The target was a DM2 domain-containing protein from a candidate division WOR-3 bacterium, possibly just one domain of it.

Target sequence: MPRGQALMNRTVKLTEAMQPVFGPGKTIKVRDINKKLWAYIKKHKLMSGEGPLMKRTIKLTPELQALMGKKVSVKVGEMMKLLWKYINANKLF

Starting nanobody, numbered sequentially along the chain: EVQLVESGGGTVQPGGSLRLSCEVSGTTVDYVNVGWDRQAPGKQRELVATILAAGITLYADSVKGRFAISRDKDKNTVYLEMNNLKPEDTAVYYCDVEYLSSRTEEFANSWGQGTQVTVSS

Predicted structure:
């Protein structure tokens, strides 16, 4: 069994606001959260800027704003922090 | 590529303390979720503690109040302080991170080699 399996098998509850990004259903596994978020970013071509990836800018769609706050854009690193802040604030993990 | 170097394991008596370290290279620790898992012989791997990118900490009930997870951005290191150790805390402890790779522009995982903690009288 790969290392980190216990964390990656834990589930997060999905709110309706999360479904446009993470898919239908009531839960999602931890291992799928970042991958589905990043797939959404790439599908909608939301990343811009140059240099280190974590310093680049993500344009927030209305769907992302529902999770991360009403901002035009955020840095990649801040996007990661905001998503998990939303998850914790809504007691989804 | 992100790499993790775990250290700080050892043998202690019941009631003792240890601090585990997970030195991370290749990403910034406050942009990722870092978890500490443990696996005792014959048992399933279990999540012990996690520190989220937002700085929020979560603990398994079995260690709440005794273990503390923290991070130091200047040293890019995550710590697990383990106090009042009990024989049932004996296990290999693993640090895990999921990060966004600049090389591949995809999420990847890294984990450490594990560090042994033995609590015996």
């Amino acid at each position: 069994m790969p290392r980190g399996q216990a964390l990656m098998n834990r589930t997060v509850k999905l709110t309706e606001a999360m479904q446009p990004v993470f898919g239908p259903g009531k839960t999602i596994k931890v291992r799928d959260i970042n991958k589905k978020l990043w797939a959404y970013i790439k599908k909608h071509k939301l990343m811009s800027g140059e240099g280190p990836l974590m310093k680049r800018t993500i344009k927030l769609t209305p769907e992302l704003q529902a999770l991360m706050g009403k901002k035009v854009s955020v840095k990649v690193g801040e996007m990661m922090k905001l998503l998990w802040k939303y998850i914790n604030a809504n007691k989804l993990f | 590529e992100v790499q993790l170097v775990e250290s700080g394991g050892g043998t202690v008596q019941p009631g003792g303390s240890l601090r585990l370290s997970c030195e991370v290279s290749g990403t910034t620790v406050d942009y990722v979720n870092v978890g500490w898992d443990r696996q005792a012989p014959g048992k399933q791997r279990e999540l012990v503690a996690t520190i989220l990118a937002a700085g929020i900490t979560l603990y398994a009930d079995s260690v709440k109040g005794r273990f503390a997870i923290s991070r130091d951005k200047d040293k890019n290191t995550v710590y697990l302080e383990m106090n009042n150790l009990k024989p049932e805390d004996t296990a290999v402890y693993y640090c895990d991170v999921e990060y966004l790779s600049s090389r591949t522009e995809e999420f990847a995982n890294s984990w450490g080699q594990g560090t042994q903690v033995t609590v015996s009288s």

The structures and binding effects I'll describe, however plausible, were computed and never measured.

There was reason to expect that our first mutation, G35Y, made binding neither stronger nor weaker. This CDR1 glycine had no stable partner. Tyrosine reached the target's R3 and M8, and the binder's D96 picked up a salt bridge to R3. Those additions brought no apparent benefit, so the starting design remained the parent.

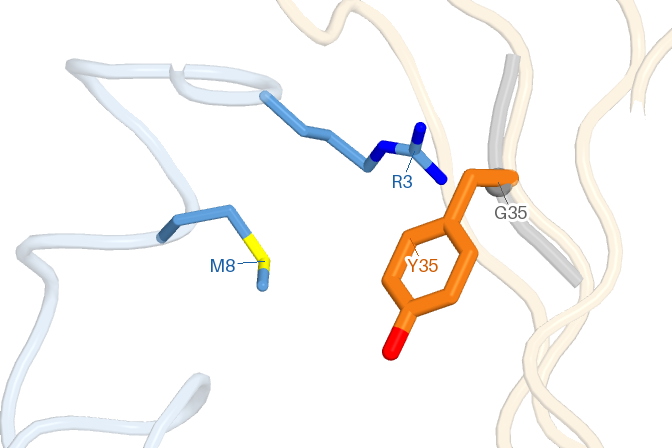
G35Y beside the target's R3 and M8, with the old binder laid onto the new pose (old side chain gray, new one orange, target residues blue). Dashes in these pictures mark polar contacts in a single prediction; the text counts only contacts that most of the models share.

Taken on its own, E105R in CDR3 appeared to strongly disfavor predicted binding. The glutamate had formed a salt bridge with the target's R56 and a backbone hydrogen bond to W38. The mutant could not be placed reliably, plausibly because it set one positive charge against another.

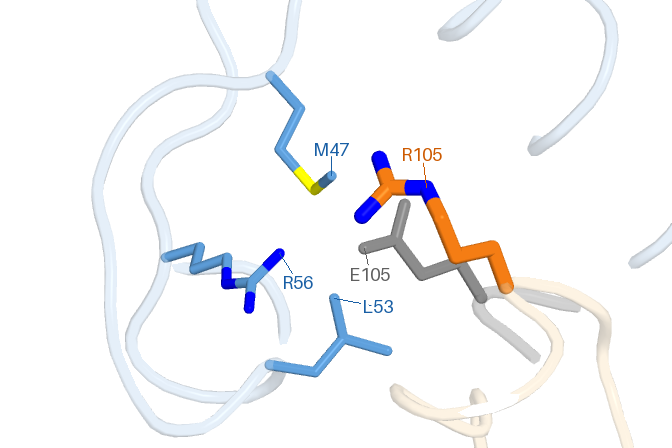
E105R with the target's M47, L53 and R56.

With L58I/L100D, the modelled binder held the target far less firmly, and its position became uncertain. L58 in CDR2 had rested on the target's F93, and L100 in CDR3 on W38 and L53. A charge in that greasy patch would likely be costly, but this mutant could not separate the two mutations.

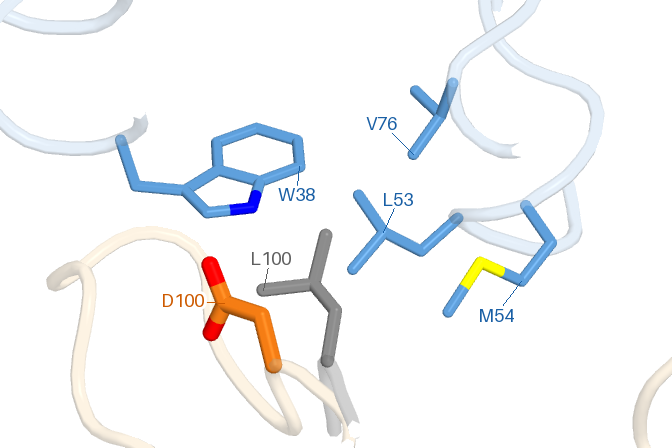
L100D with the target's W38, L53, M54 and V76.

Here was my read on the prediction for D96R: probably a large loss in affinity. This CDR3 aspartate had hydrogen-bonded to the backbone of the target's G4. No trustworthy complex emerged with arginine, whose length and positive charge may have been unwelcome near the target's R3.

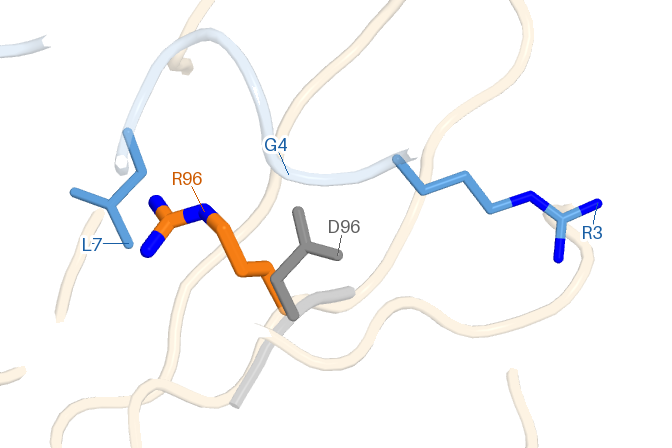
D96R laid onto the earlier design's pose, with the target's R3, G4 and L7.

The predicted outcome of L52F was a gain in binding. Leucine at this CDR2 position had touched the target's W84. Phenylalanine kept that contact and extended to L7 and F93, suggesting that a broad ring covered this hydrophobic surface better. The binder's E105 also gained a backbone hydrogen bond to the target's K42. This mutant became the parent.

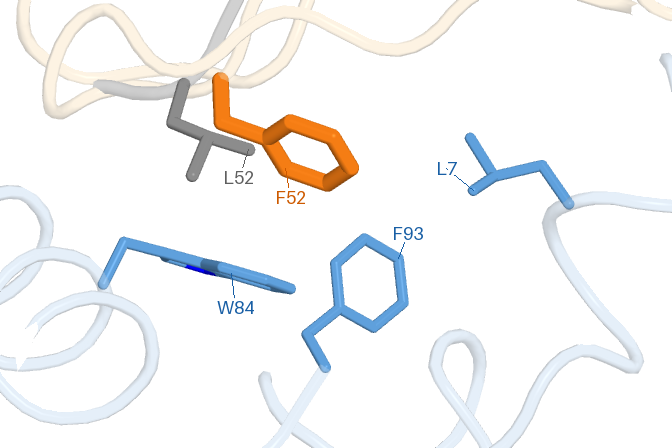
L52F with the target's L7, W84 and F93.

Here's what S102W/F107L did to this binder: it sharply lowered predicted affinity. In CDR3, S102 had only grazed the target's L53, while F107 had nestled against N34, W38 and M80. The mutant had no dependable binding mode. Crowding by tryptophan, loss of the phenylalanine ring, or both could have been responsible.

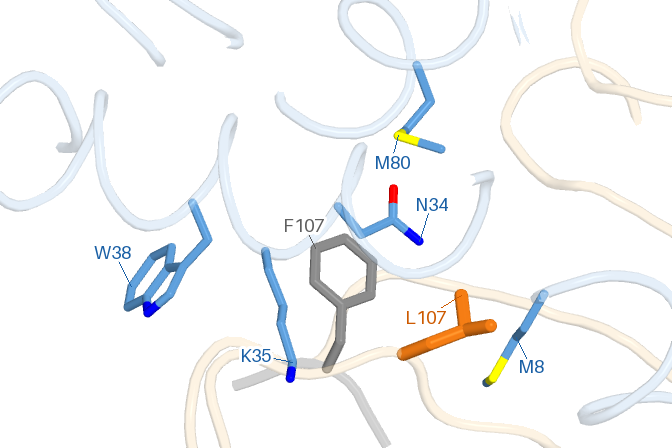
F107L with the target's M8, N34, K35, W38 and M80.

There was reason to expect that L100Y made binding much weaker. Leucine's packing against the target's W38 and L53 gave way to an unresolved arrangement. Tyrosine offered plenty of nonpolar surface, so I suspect its size and shape were a poor fit.

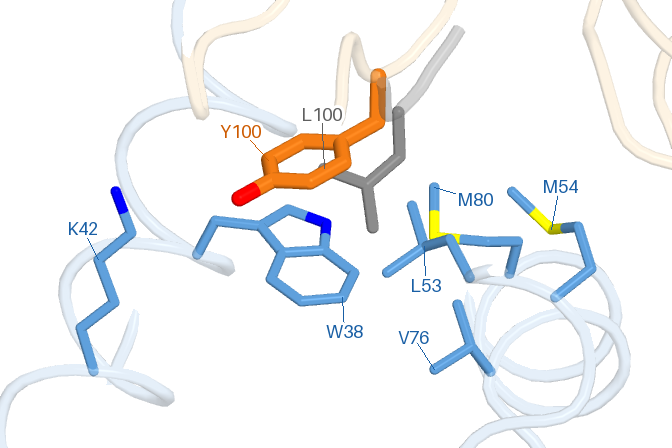
L100Y with the target's W38, K42, L53, M54, V76 and M80.

On its own, L58V appeared binding-neutral in the model. In this parent, leucine touched the target's R10 and F93. The shorter valine kept only F93, and the binder's A54 lost contact with the target's K85. Those contacts seemed dispensable here, and the parent stayed unchanged.

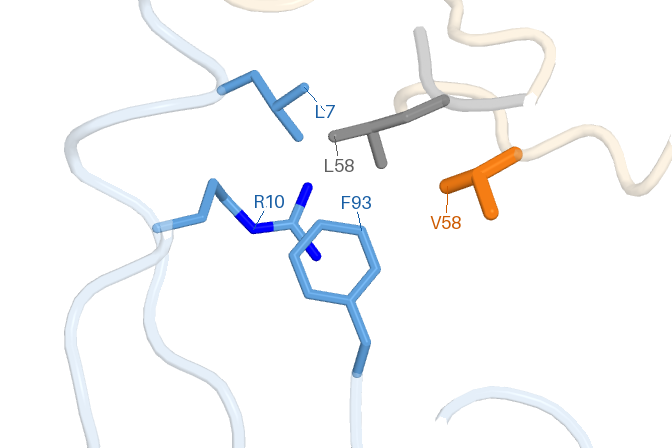
L58V with the target's L7, R10 and F93.

With A54G/L58M, both in CDR2, the binder was predicted to hold the target more firmly. A54 had leaned on the target's W84 and K85, whereas glycine merely brushed K81. Methionine kept leucine's partners, R10 and F93.

Elsewhere, the binder's A53 reached the target's M80, I56 reached F93, and D96 paired with R3, while F52 let go of L7 and F93 and E105 lost its bond to K42. Perhaps the loop settled more comfortably, though neither mutation could be credited alone. Both went into the new parent.

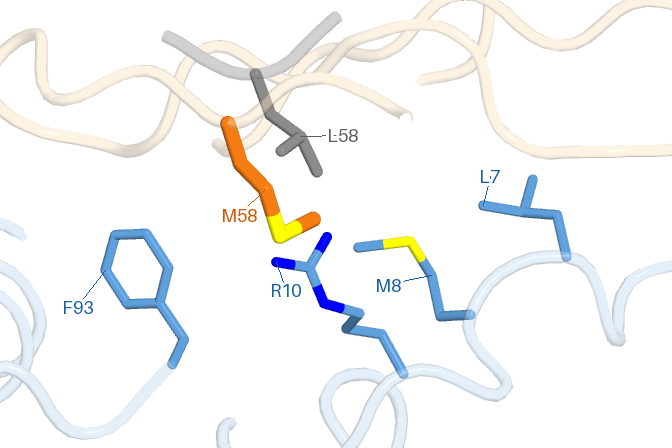
L58M with the target's L7, M8, R10 and F93.

My read on the computed result for F107P: probably a steep drop in affinity. Phenylalanine had contacted the target's N34, W38 and M80, but proline reached only N34 and K35. The neighboring binder residue E106 also lost its salt bridge to the target's K42. Proline likely left a hydrophobic hollow unfilled while constraining the loop's backbone.

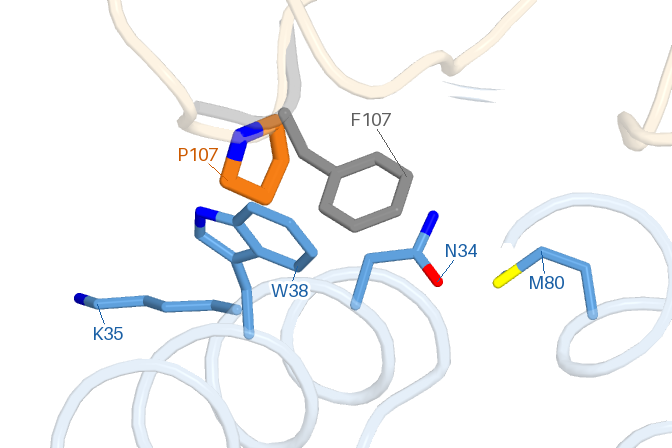
F107P with the target's N34, K35, W38 and M80.

The predicted outcome of G35W was a large gain in binding. Where glycine had no lasting contact, tryptophan lay against the target's V30 and R31. The binder's framework residue D37 formed a salt bridge with R31, N33 met W84, and F52 regained F93, although W111 lost its contacts with the target's N-terminus.

Why had tyrosine not done this? It had faced R3 and M8 instead, in an earlier parent. I infer that the benefit came from fitting against V30 and R31, beyond simply adding bulk. G35W was carried forward.

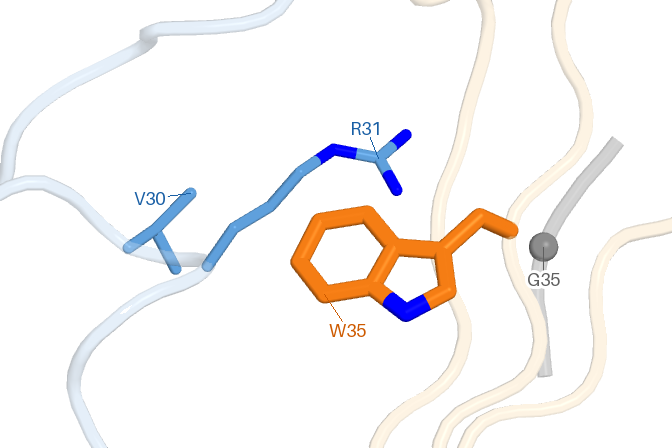
G35W with the target's V30 and R31.

Here's what Y31F/A53M did: it greatly reduced predicted affinity. Y31 in CDR1 had spanned the target's M54, G77 and K81, and phenylalanine kept only M54. At position 53 in CDR2, methionine touched M54 and M80, where alanine had touched M80 and K81. The binder's D30 also lost its salt bridge to K81. Disengaging from that lysine may have outweighed new contacts in CDR3, but I couldn't tell which mutation caused it.

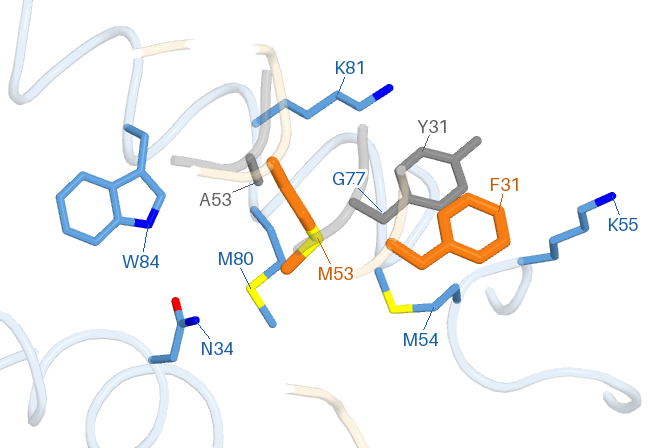
Y31F/A53M with the target's N34, M54, K55, G77, M80, K81 and W84.

There was reason to expect that M58I weakened binding greatly. Methionine now stretched across the target's R10, V30 and F93, and isoleucine retained only F93. The salt bridges from the binder's D30 and D37 disappeared too. Since valine had been tolerated earlier, methionine's reach may have mattered chiefly once the interface had rearranged to include V30.

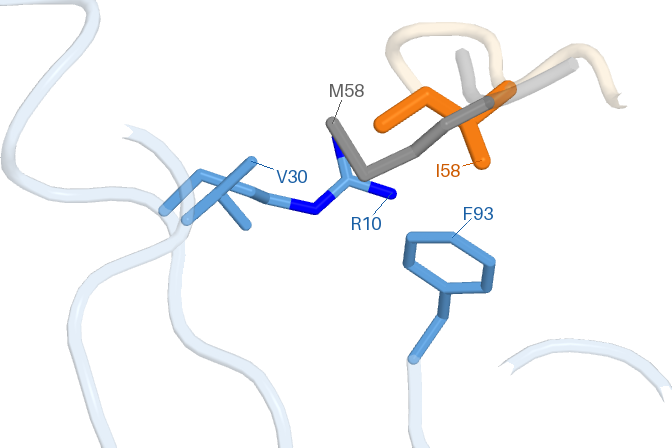
M58I with the target's R10, V30 and F93.

Taken alone, N33L in CDR1 appeared to disfavor binding in the prediction. Asparagine had sat against the target's W84, but leucine met L7 and the binder shifted. Its W35 traded the target's V30 and R31 for L7 and M8, and the bridge from D37 to R31 broke. The greasier side chain seemingly drew the binder into a poorer alignment.

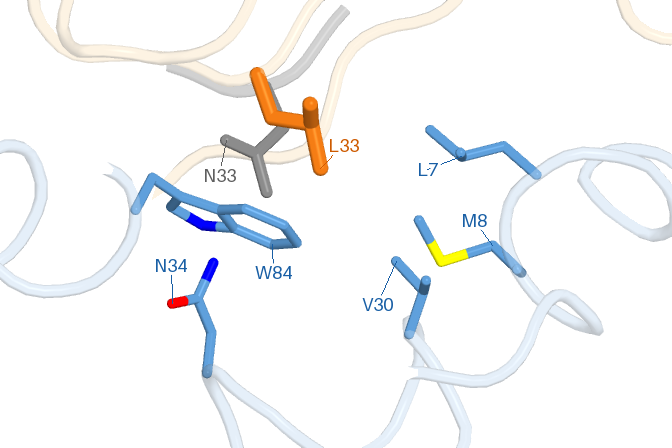
N33L with the target's L7, M8, V30, N34 and W84.

With E106G/F107N, the computed binder held the target much less firmly. The pair removed the glutamate that bridged to the target's K42 and the ring that lay against N34, K35, W38 and M80. No convincing complex was found, and either loss might have sufficed.

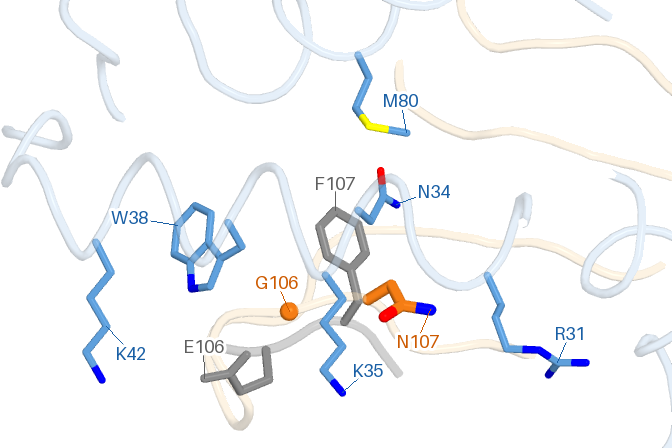
E106G/F107N with the target's R31, N34, K35, W38, K42 and M80.

My read on the modelling of F52P: probably a major loss in affinity. Phenylalanine had covered the target's V30, W84 and F93, while proline touched only W84. Nearby, the binder's N33, A53 and I56 each lost a contact. As with leucine, less side chain seemed to mean poorer coverage, and proline may also have distorted CDR2.

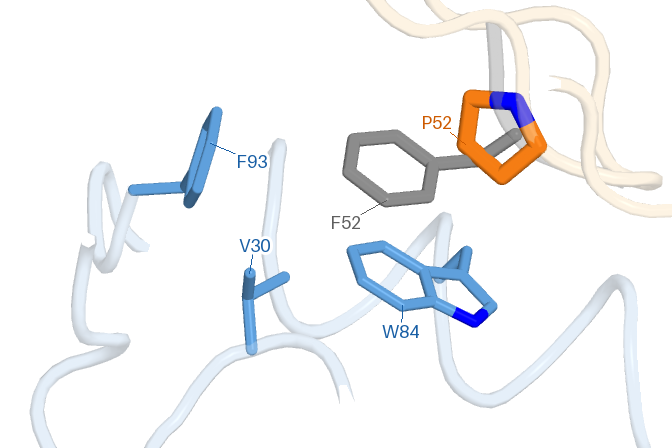
F52P with the target's V30, W84 and F93.

The predicted outcome of L100F was a large loss of binding. Leucine had fitted among the target's W38, L53 and M54, but phenylalanine kept only L53. The binder moved, its W35 leaving the target's V30 and its D37 parting from R31. This ring failed even without tyrosine's hydroxyl, which pointed to shape as the problem.

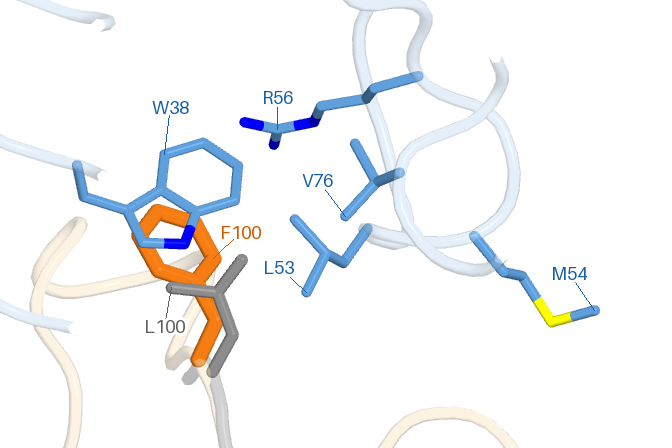
L100F with the target's W38, L53, M54, R56 and V76.

So the best design carried G35W/L52F/A54G/L58M. It had a confidently modelled interface and was predicted to bind far better than the starting nanobody.

Final sequence: EVQLVESGGGTVQPGGSLRLSCEVSGTTVDYVNVWWDRQAPGKQRELVATIFAGGITMYADSVKGRFAISRDKDKNTVYLEMNNLKPEDTAVYYCDVEYLSSRTEEFANSWGQGTQVTVSS

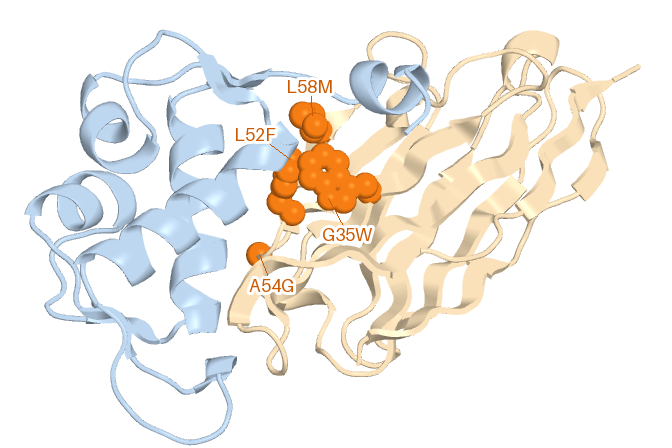
The whole final complex, with the target pale blue, the binder pale orange and the side chains that differ from the start as orange spheres.

What did this target want? The predictions favored hydrophobic side chains matched to each patch. That meant tryptophan at binder position 35 against the target's V30 and R31, and phenylalanine at 52 across V30, W84 and F93. They favored a flexible methionine at 58, which arrived together with glycine at 54. In CDR3, the preferred residues were leucine at 100, among the target's W38, L53 and M54, and phenylalanine at 107, against W38 and M80.

Around that core, the predictions favored acidic partners for a basic target: binder D30 with K81, D37 and D96 with R31, E105 with R56, and E106 with K42. They also supported keeping the binder's N33 against W84 and, less certainly, Y31 and A53 beside K81. They argued against arginine at 96 or 105, aromatic rings at 100, proline at 52 or 107, leucine at 33, and isoleucine at 58 in the final interface.